# Recognition of Wag31 by a nanobody

The target is the cell wall synthesis protein Wag31 from *Mycolicibacterium* sp. GF69, possibly a single domain of it.

Target sequence: MADLERQLAEPRDAHDPGAGRHRLTAEEVHNVAFSKPPLFKRGYDEDEVDAFLERVETTLRDPSAAGGLKPADLDGLTFSKPPIGKRGYNEDEVDSFLRLIEIELTQRS

Starting nanobody: QVQLQESGGGLVQAGGSLRLSCAASGQTSSRNLMGWFRQAPGKEREFVALIFIKLGITYYADSVQGRFTISRDNAETTVYLQMNSLKPEDTAVYYCAADDPSSGRSFREFGYWGQGTQVTVSS

Modelled complex:
């Protein structure tokens, strides 16, 4: 069964690049909000997720900048548990959003 | 476990429209990314559209952009694919897919798949 990442990496028609296409934008990343994890579960550390999403946002605003994210930067990406007393961000929601980010970065590379 | 059931496929003339539905049951609180894929005979399954259920963010393959619209119901248990301006090239079995949060390291495959619904577009 073909995977999503490979299919999105197929050649694009450069004659009409991006016309009518929805792309993940820096504004959408800036405005994303994650729920708390389910009761009795701890999620991902909020500061770590937020710092990574700032890097995504910067990359989407200026793809030519040195140090921009590439799809390979999401390989094996995970986040620490939050500090004691904090619940963090819902892991499932963050993980799903990372898939959207990987799709977008693959499209731009 | 998540169970997905597609409906709404059928035979339609080129230029026509169809609306596919994907009803999801099971662990509804963990489904954050759902989408549609399609497979024509003898071809690889290809991406069509995605929706991040909680946020409403959508993403489309180039071949369907502007013609297809993915959406969800208010209860977030059903995802729709509105297919307009259909072409013979859209003929395929359409599959609904959902992410599997327990396999969160794999960005390459969805964990849950429906059985498919046939869409046939005649010229």
């Amino acid at each position: 069964m073909a995977d999503l990442e490979r299919q999105l990496a197929e050649p694009r028609d450069a004659h009409d690049p991006g016309a009518g296409r929805h792309r993940l934008t820096a504004e959408e990343v800036h405005n994303v909000a994650f729920s708390k994890p389910p009761l009795f579960k701890r999620g991902y550390d909020e500061d770590e997720v937020d710092a990574f999403l700032e890097r995504v946002e910067t990359t989407l605003r200026d793809p030519s900048a040195a140090g921009g994210l590439k799809p390979a930067d999401l390989d094996g990406l995970t986040f620490s548990k939050p500090p004691i007393g904090k619940r963090g961000y819902n892991e499932d929601e963050v993980d799903s959003f990372l898939r959207l980010i990987e799709i977008e970065l693959t499209q731009r590379s | 476990q998540v169970q997905l059931q597609e409906s709404g496929g059928g035979l339609v003339q080129a230029g026509g429209s169809l609306r596919l539905s994907c009803a999801a049951s099971g662990q509804t609180s963990s489904r954050n990314l759902m989408g549609w894929f399609r497979q024509a005979p003898g071809k690889e399954r290809e991406f069509v559209a995605l929706i991040f259920i909680k946020l409403g963010i959508t993403y489309y393959a180039d071949s369907v952009q502007g013609r297809f619209t993915i959406s969800r119901d208010n209860a977030e248990t059903t995802v729709y694919l509105q297919m307009n301006s259909l072409k013979p090239e859209d003929t395929a079995v359409y599959y609904c897919a959902a992410d599997d949060p327990s396999s969160g390291r794999s960005f390459r495959e969805f964990g849950y798949w429906g059985q498919g619904t046939q869409v046939t577009v005649s010229s």

All structures and binding outcomes here come from computation rather than measurement. Numbering is sequential along each chain; residues not marked as the target's belong to the binder.

The starting design sits mainly along one helix. Asn32 in CDR1, Phe52 in CDR2, and Asp99 and Pro101 in CDR3 gather around target Asp92, Glu93, Ser96 and Phe97. Leu33 and Phe107 meet target Arg99, while Tyr59 reaches target Ile103 and Gln107. Beside this helix, Leu55 and Ile57 rest on target Val32 and Glu28.

Each variant is made from the running best and compared with it. Edits are dropped unless stated otherwise.

## Variant 1

Arg108→Leu is predicted to be advantageous and is kept. Neither side chain holds a steady contact with the target, so the effect is probably indirect. The pose shifts and CDR3 changes its grip: Ser103 and the Gly104 backbone hydrogen-bond to target Arg99, and Arg105 to the backbone of target Leu74, while Phe107 loses much of its packing.

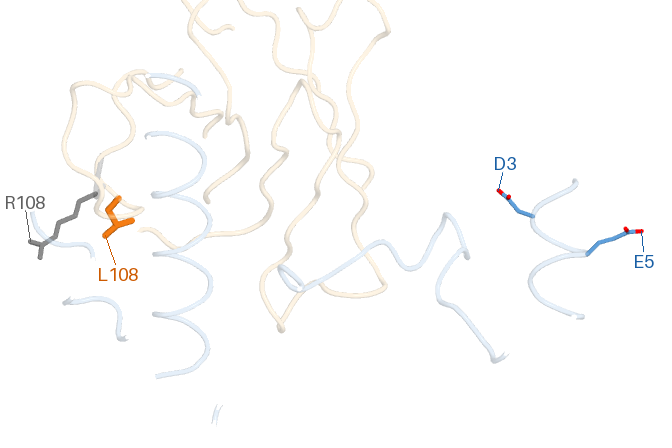
Arg108→Leu with target Asp3 and Glu5; close-ups show the old side chain gray, the new one orange and target residues blue. These views use one predicted model apiece and draw its polar contacts as dashes; the discussion ignores those that don't recur across predictions.

## Variant 2

With Phe52→Tyr, predicted affinity increases, and the edit is carried forward. The ring stays on target Ser96 and Phe97 and, in a shifted pose, also reaches target Leu100, as does Ile57. The added hydroxyl has no target hydrogen bond here, so improved nonpolar packing is a plausible explanation.

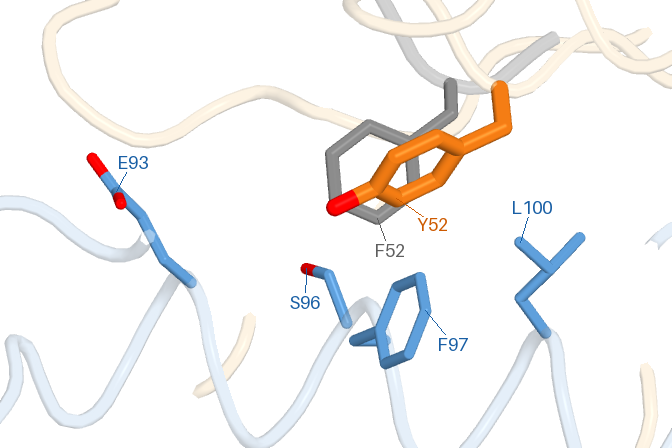
Phe52→Tyr with target Glu93, Ser96, Phe97 and Leu100.

## Variant 3

Asn32→Gly + Tyr52→Phe is predicted to be damaging. Phenylalanine preserves the ring's contacts, including target Leu100, but glycine gives up the asparagine's hydrogen bond and packing with target Ser96. That loss may matter, although the pair also reverses a favorable edit.

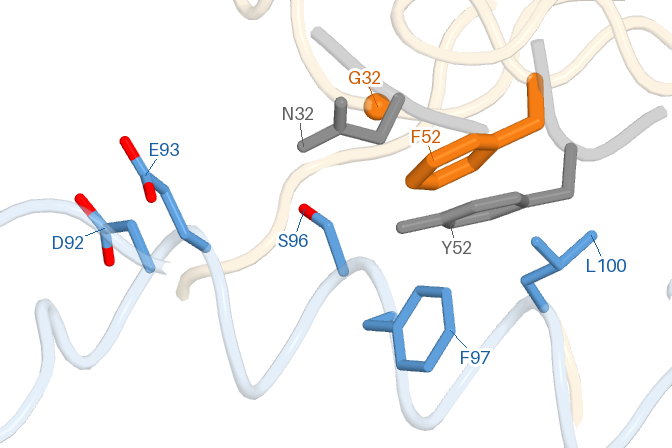
Asn32→Gly + Tyr52→Phe with target Glu93, Ser96, Phe97 and Leu100.

## Variant 4

Asn32→Leu + Asp99→Tyr increases predicted affinity, giving a new running best. Hydrogen bonds to target Ser96 and a salt bridge to target Arg99 give way to packing: Leu32 lies on target Glu93 and Ser96, and Tyr99 on target Ser96 and Arg99. Even polar side chains offer carbon surface to cover, which may explain the gain. Leu55 and Thr58 also acquire hydrogen bonds to target His22.

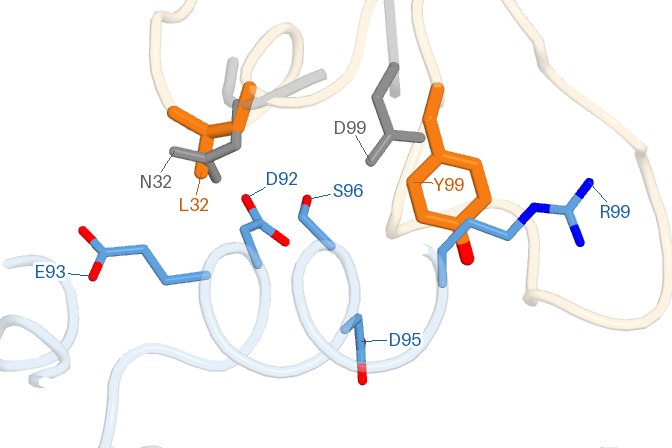
Asn32→Leu + Asp99→Tyr with target Glu93, Ser96 and Arg99.

## Variant 5

For Ile57→Leu + Pro101→Val, predicted affinity decreases sharply. Leu57 keeps target Leu24 and gains target Glu28 but leaves target His22, Arg23 and Leu100, and neighboring CDR2 hydrogen bonds disappear. Val101 still meets target Asp92. Altered branching at 57 or the loss of proline's rigidity could be responsible.

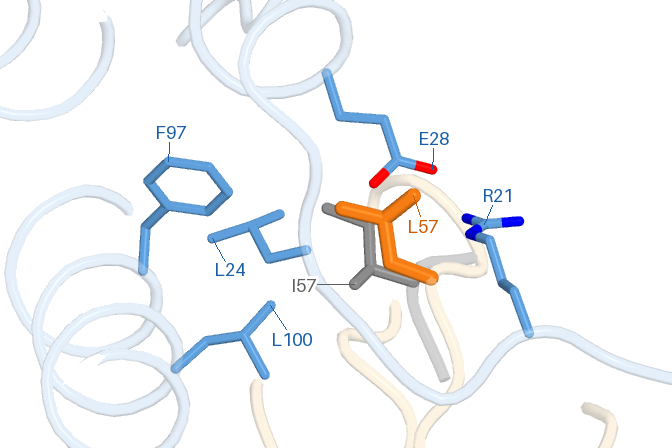
Ile57→Leu with target Leu24, Glu28 and Leu100, the old binder superposed on the new pose.

## Variant 6

Thr58→Gln + Tyr59→Lys is predicted to be severely damaging. Gln58 loses threonine's hydrogen bonds to the backbone of target Gly20 and His22. Lys59 forms a salt bridge with target Glu104 and a hydrogen bond to target Gln107, but leaves target Arg23 as the pose shifts. The new charge pair apparently cannot offset the disturbance to CDR2.

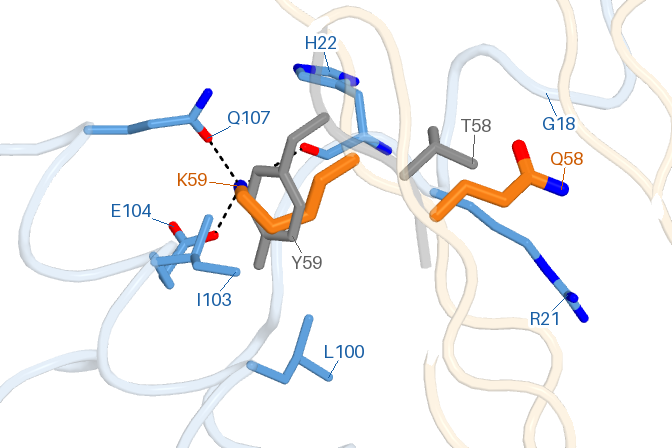
Thr58→Gln + Tyr59→Lys with target His22, Ile103, Glu104 and Gln107.

## Variant 7

Combining Ser29→Tyr + Arg105→Asn decreases predicted affinity. In CDR1, Tyr29 reaches target Pro38 but loses serine's hydrogen bond to target Asp92. The shorter, neutral Asn105 forfeits a salt bridge to target Asp95, a hydrogen bond to the backbone of target Leu77 and packing against target Leu98. Arginine's reach and charge may matter, but its edit is not isolated.

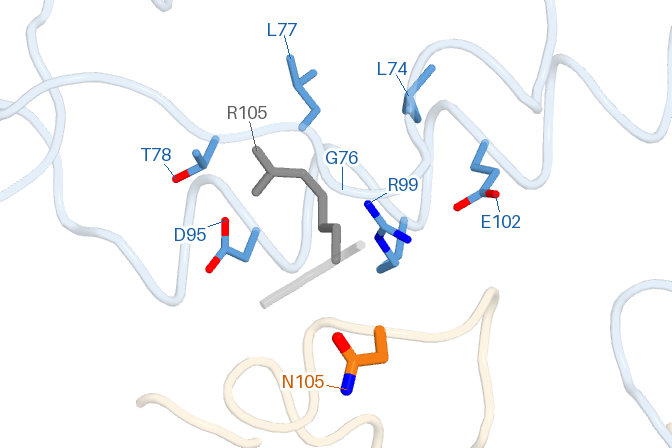
Arg105→Asn with target Leu77, Asp95 and Arg99.

## Variant 8

Tyr52→Thr + Thr58→Asn is predicted to be damaging. Thr52 loses target Phe97 and only grazes target Leu100, presumably being too short to replace the ring. Asn58 fails to keep the hydrogen bonds to target Gly20 and His22, and the pose moves. Either loss could contribute.

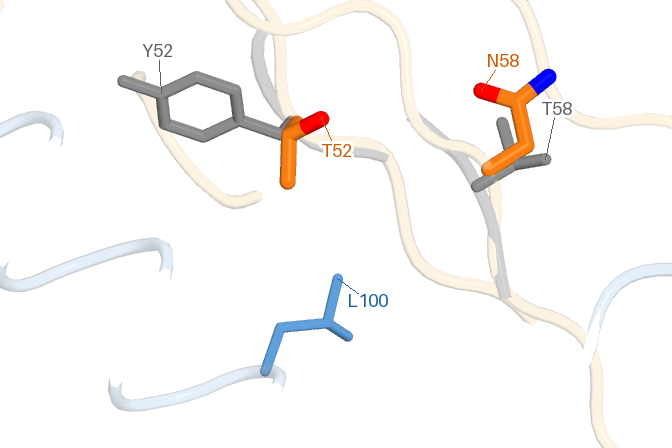
Tyr52→Thr + Thr58→Asn with target Leu100, the old binder superposed on the new pose.

## Variant 9

With Ser29→Gly + Tyr52→Asp, predicted affinity decreases greatly. Gly29 releases target Asp92, while Asp52 keeps target Leu100 but loses target Phe97 in a shifted pose. A carboxylate is probably ill suited here, since it must shed water against nonpolar surface near the acidic target Glu93.

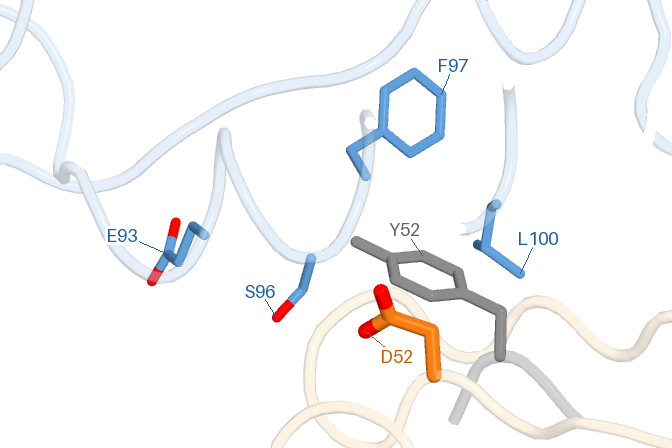
Tyr52→Asp with target Glu93, Phe97 and Leu100.

## Variant 10

Leu33→Ser alone is predicted to be severely damaging. This CDR1 leucine lies against target Arg99; with serine, the nanobody cannot be placed reliably. The nonpolar bulk may support both the interface and the surrounding binder loops, though there are no dependable new contacts to interpret.

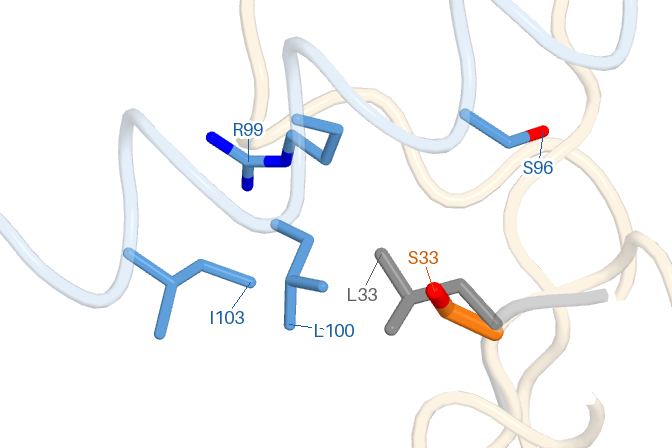
Leu33→Ser with target Arg99 and Leu100, the variant superposed on the earlier pose.

## Variant 11

Lys54→Pro + Glu109→Gly is predicted to be advantageous, and both edits are retained. Position 54 in CDR2 and position 109 in CDR3 have little or no target contact before or after. Proline restricts a backbone and glycine frees it, so loop shape may be the cause. As the binder resettles, Tyr52 hydrogen-bonds to the backbone of target Glu93, Leu33 replaces Tyr52 on target Leu100, and Leu32 exchanges target Ser96 for target Asp92.

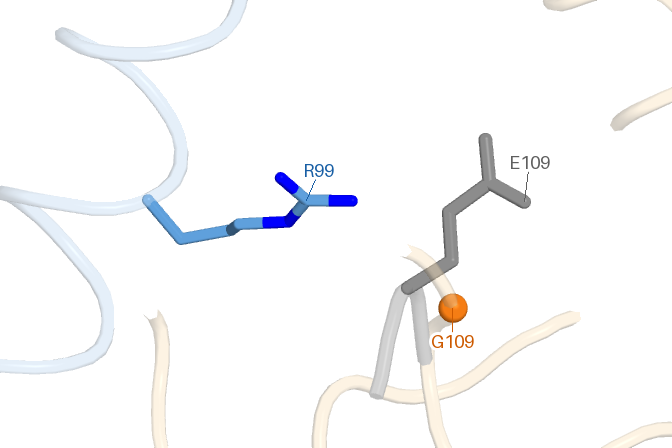
Glu109→Gly with target Arg99.

## Variant 12

Ile57→Tyr decreases predicted affinity. Tyrosine keeps isoleucine's packing against target Glu28, hydrogen-bonds to that residue's backbone and reaches target Phe97. These added contacts do not explain the decline.

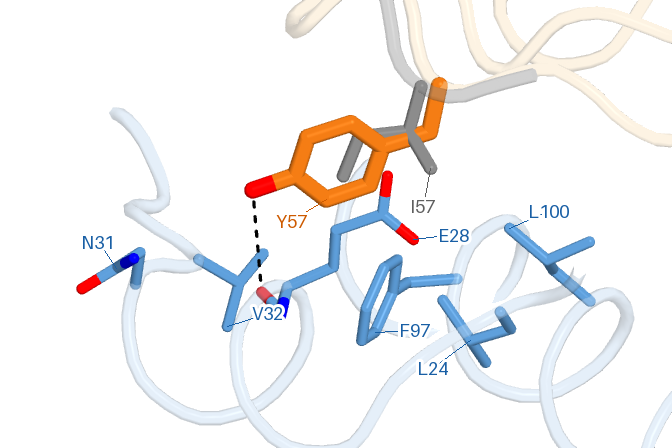
Ile57→Tyr with target Glu28, Val32 and Phe97.

## Variant 13

The pair Tyr99→Glu + Gly109→Lys is predicted to be damaging. Glu99 replaces aromatic packing with a hydrogen bond to target Ser96 and a salt bridge to target Arg99, which Lys109 only brushes. The pose shifts, taking Ser29 and Leu32 off target Asp92 and Leu33 off target Leu100. The polar gains seem not to repay the lost packing.

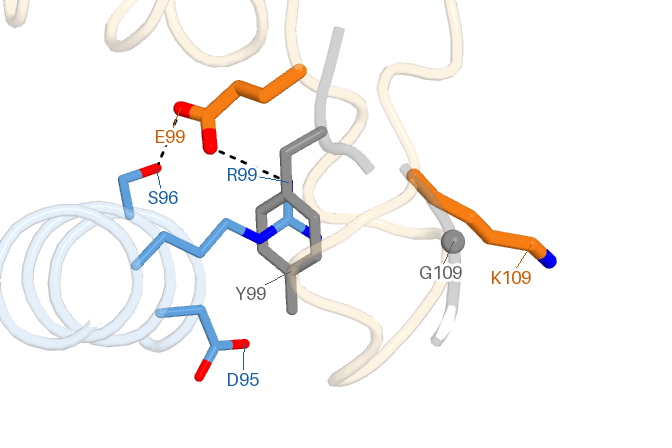
Tyr99→Glu + Gly109→Lys with target Asp95, Ser96 and Arg99.

## Variant 14

With Leu32→Phe + Leu50→Tyr, predicted affinity decreases steeply. Both rings keep the leucines' partners: target Asp92 and Glu93 for position 32, and target Leu100 and Ile103 for position 50 in CDR2. However, the pose shifts, and Leu33 and Tyr59 lose target Leu100. The extra bulk may pry neighboring residues off the helix.

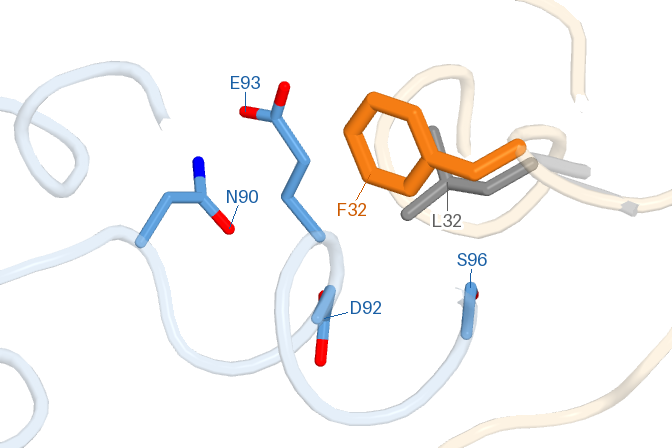
Leu32→Phe with target Asp92 and Glu93, the old binder superposed on the new pose.

## Variant 15

Leu32→Phe + Phe110→Tyr is predicted to be highly damaging. Phe32 adds contact with target Ser96, but Tyr110 in CDR3 loses target Ile103, perhaps because a hydroxyl suits that nonpolar patch poorly. Leu50 also leaves target Ile103 as the pose changes. Phe32 is suspect in both this variant and the previous one, but neither isolates it.

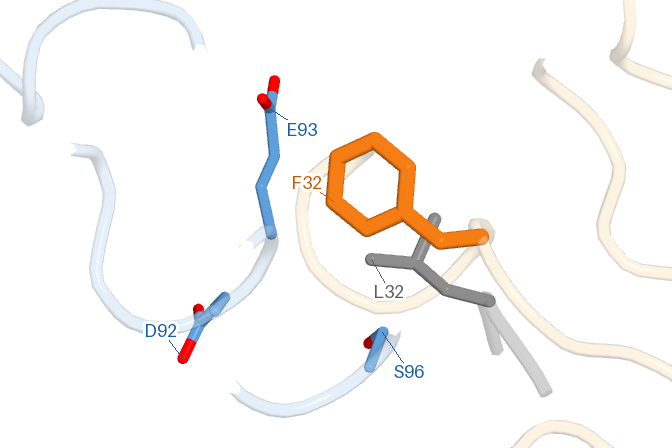
Leu32→Phe with target Asp92, Glu93 and Ser96.

## Variant 16

Ile53→Lys brings a large decrease in predicted affinity. Neither residue steadily engages the target. Elsewhere, Tyr59 loses target Leu24, while framework Tyr60 gains target Gly20 and Arg21. These changes hardly explain so large an effect; isoleucine may help shape CDR2.

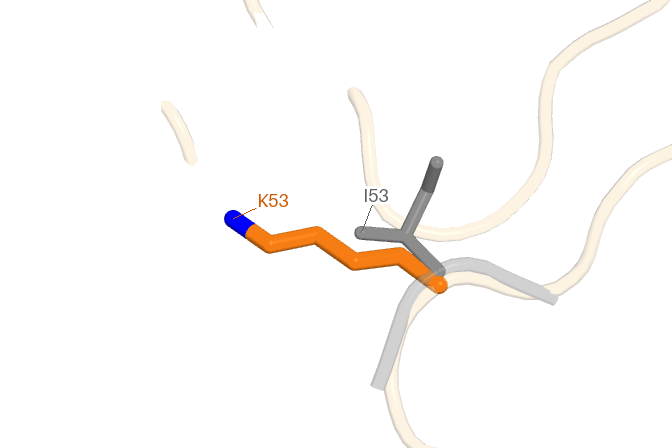
Ile53→Lys, with no target residue near enough to draw.

## Variant 17

The reversion Tyr99→Asp is predicted to be damaging. Aspartate restores the salt bridge to target Arg99 but gives up the ring's packing on target Ser96 and Arg99. This single edit isolates the preference for tyrosine, suggesting that covering the arginine is worth more here than pairing its charge.

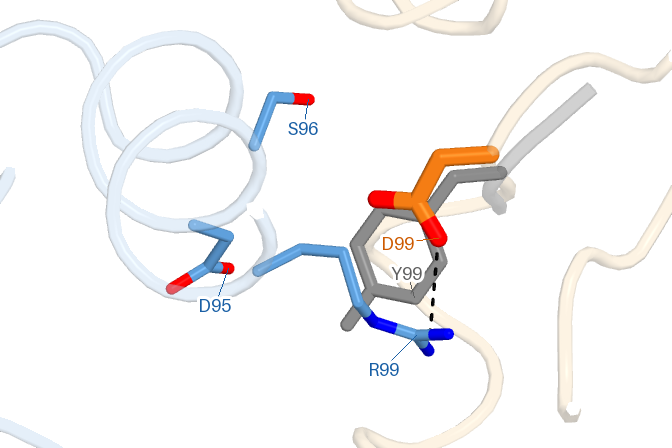
Tyr99→Asp with target Asp95, Ser96 and Arg99.

## Variant 18

Leu55→Tyr + Arg105→Gly is predicted to be tolerated, with little net change, and is not adopted. Tyr55 keeps target Val32 and adds packing on target Ala33 and a hydrogen bond to its backbone. Gly105 abandons target Leu77, Asp95 and Leu98, and the pose shifts. Gain and loss may cancel, or both may be small.

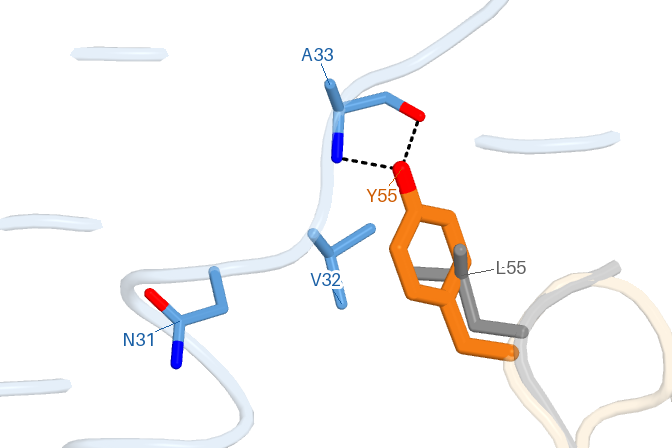
Leu55→Tyr with target Asn31, Val32 and Ala33.

## Variant 19

For Tyr52→Ala + Tyr99→His, predicted affinity decreases sharply. The two tyrosines together engage target Glu93, Ser96, Phe97 and Arg99, and with the smaller replacements no reliable binding mode emerges. This fits an anchoring role for the rings, without separating their contributions.

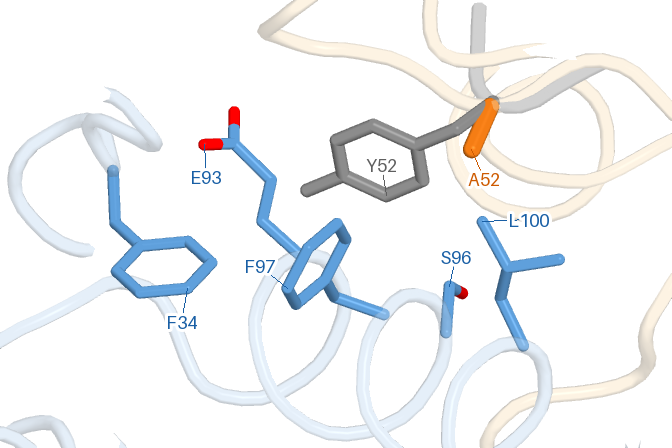
Tyr52→Ala with target Glu93, Ser96 and Phe97, the variant superposed on the earlier pose.

## What Wag31 wants from a binder

The best design is variant 11, with predicted affinity far above that of the start and a confidently modelled interface. It carries Asn32→Leu + Phe52→Tyr + Lys54→Pro + Asp99→Tyr + Arg108→Leu + Glu109→Gly.

Final sequence: QVQLQESGGGLVQAGGSLRLSCAASGQTSSRLLMGWFRQAPGKEREFVALIYIPLGITYYADSVQGRFTISRDNAETTVYLQMNSLKPEDTAVYYCAAYDPSSGRSFLGFGYWGQGTQVTVSS

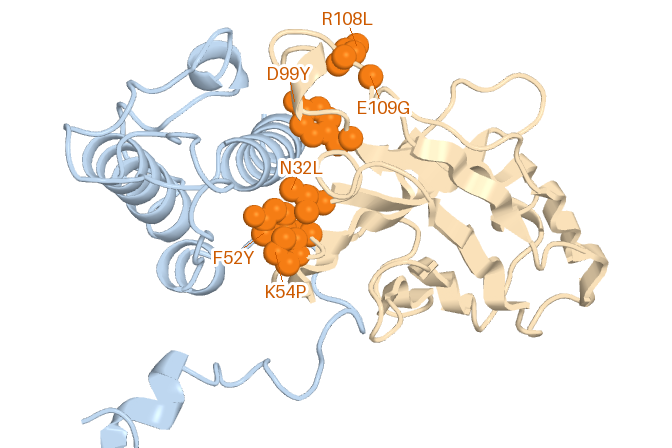
The final complex, with the target pale blue, the binder pale orange and side chains that differ from the start as orange spheres.

The predictions favor close packing along the target helix from Asp92 to Gln107. They favor tyrosine at 52 against target Ser96 and Phe97, tyrosine at 99 over target Arg99, and leucine at 33 on target Arg99 and Leu100. Evidence from paired edits also supports Leu32 beside target Asp92 and Glu93, and Leu50, Tyr59 and Phe110 around target Ile103. At the edge, isoleucine is preferred at 57, whereas 55 and 105 tolerate joint replacement. Ile53, Leu108 and the Pro54 and Gly109 pair appear to help indirectly.

The predictions argue against small residues at 33 or 52, lysine at 53 and, less certainly, aromatic bulk at 32 or 50. Although this helix is rich in charges, they also disfavor the variants that trade a binder tyrosine for a salt bridge.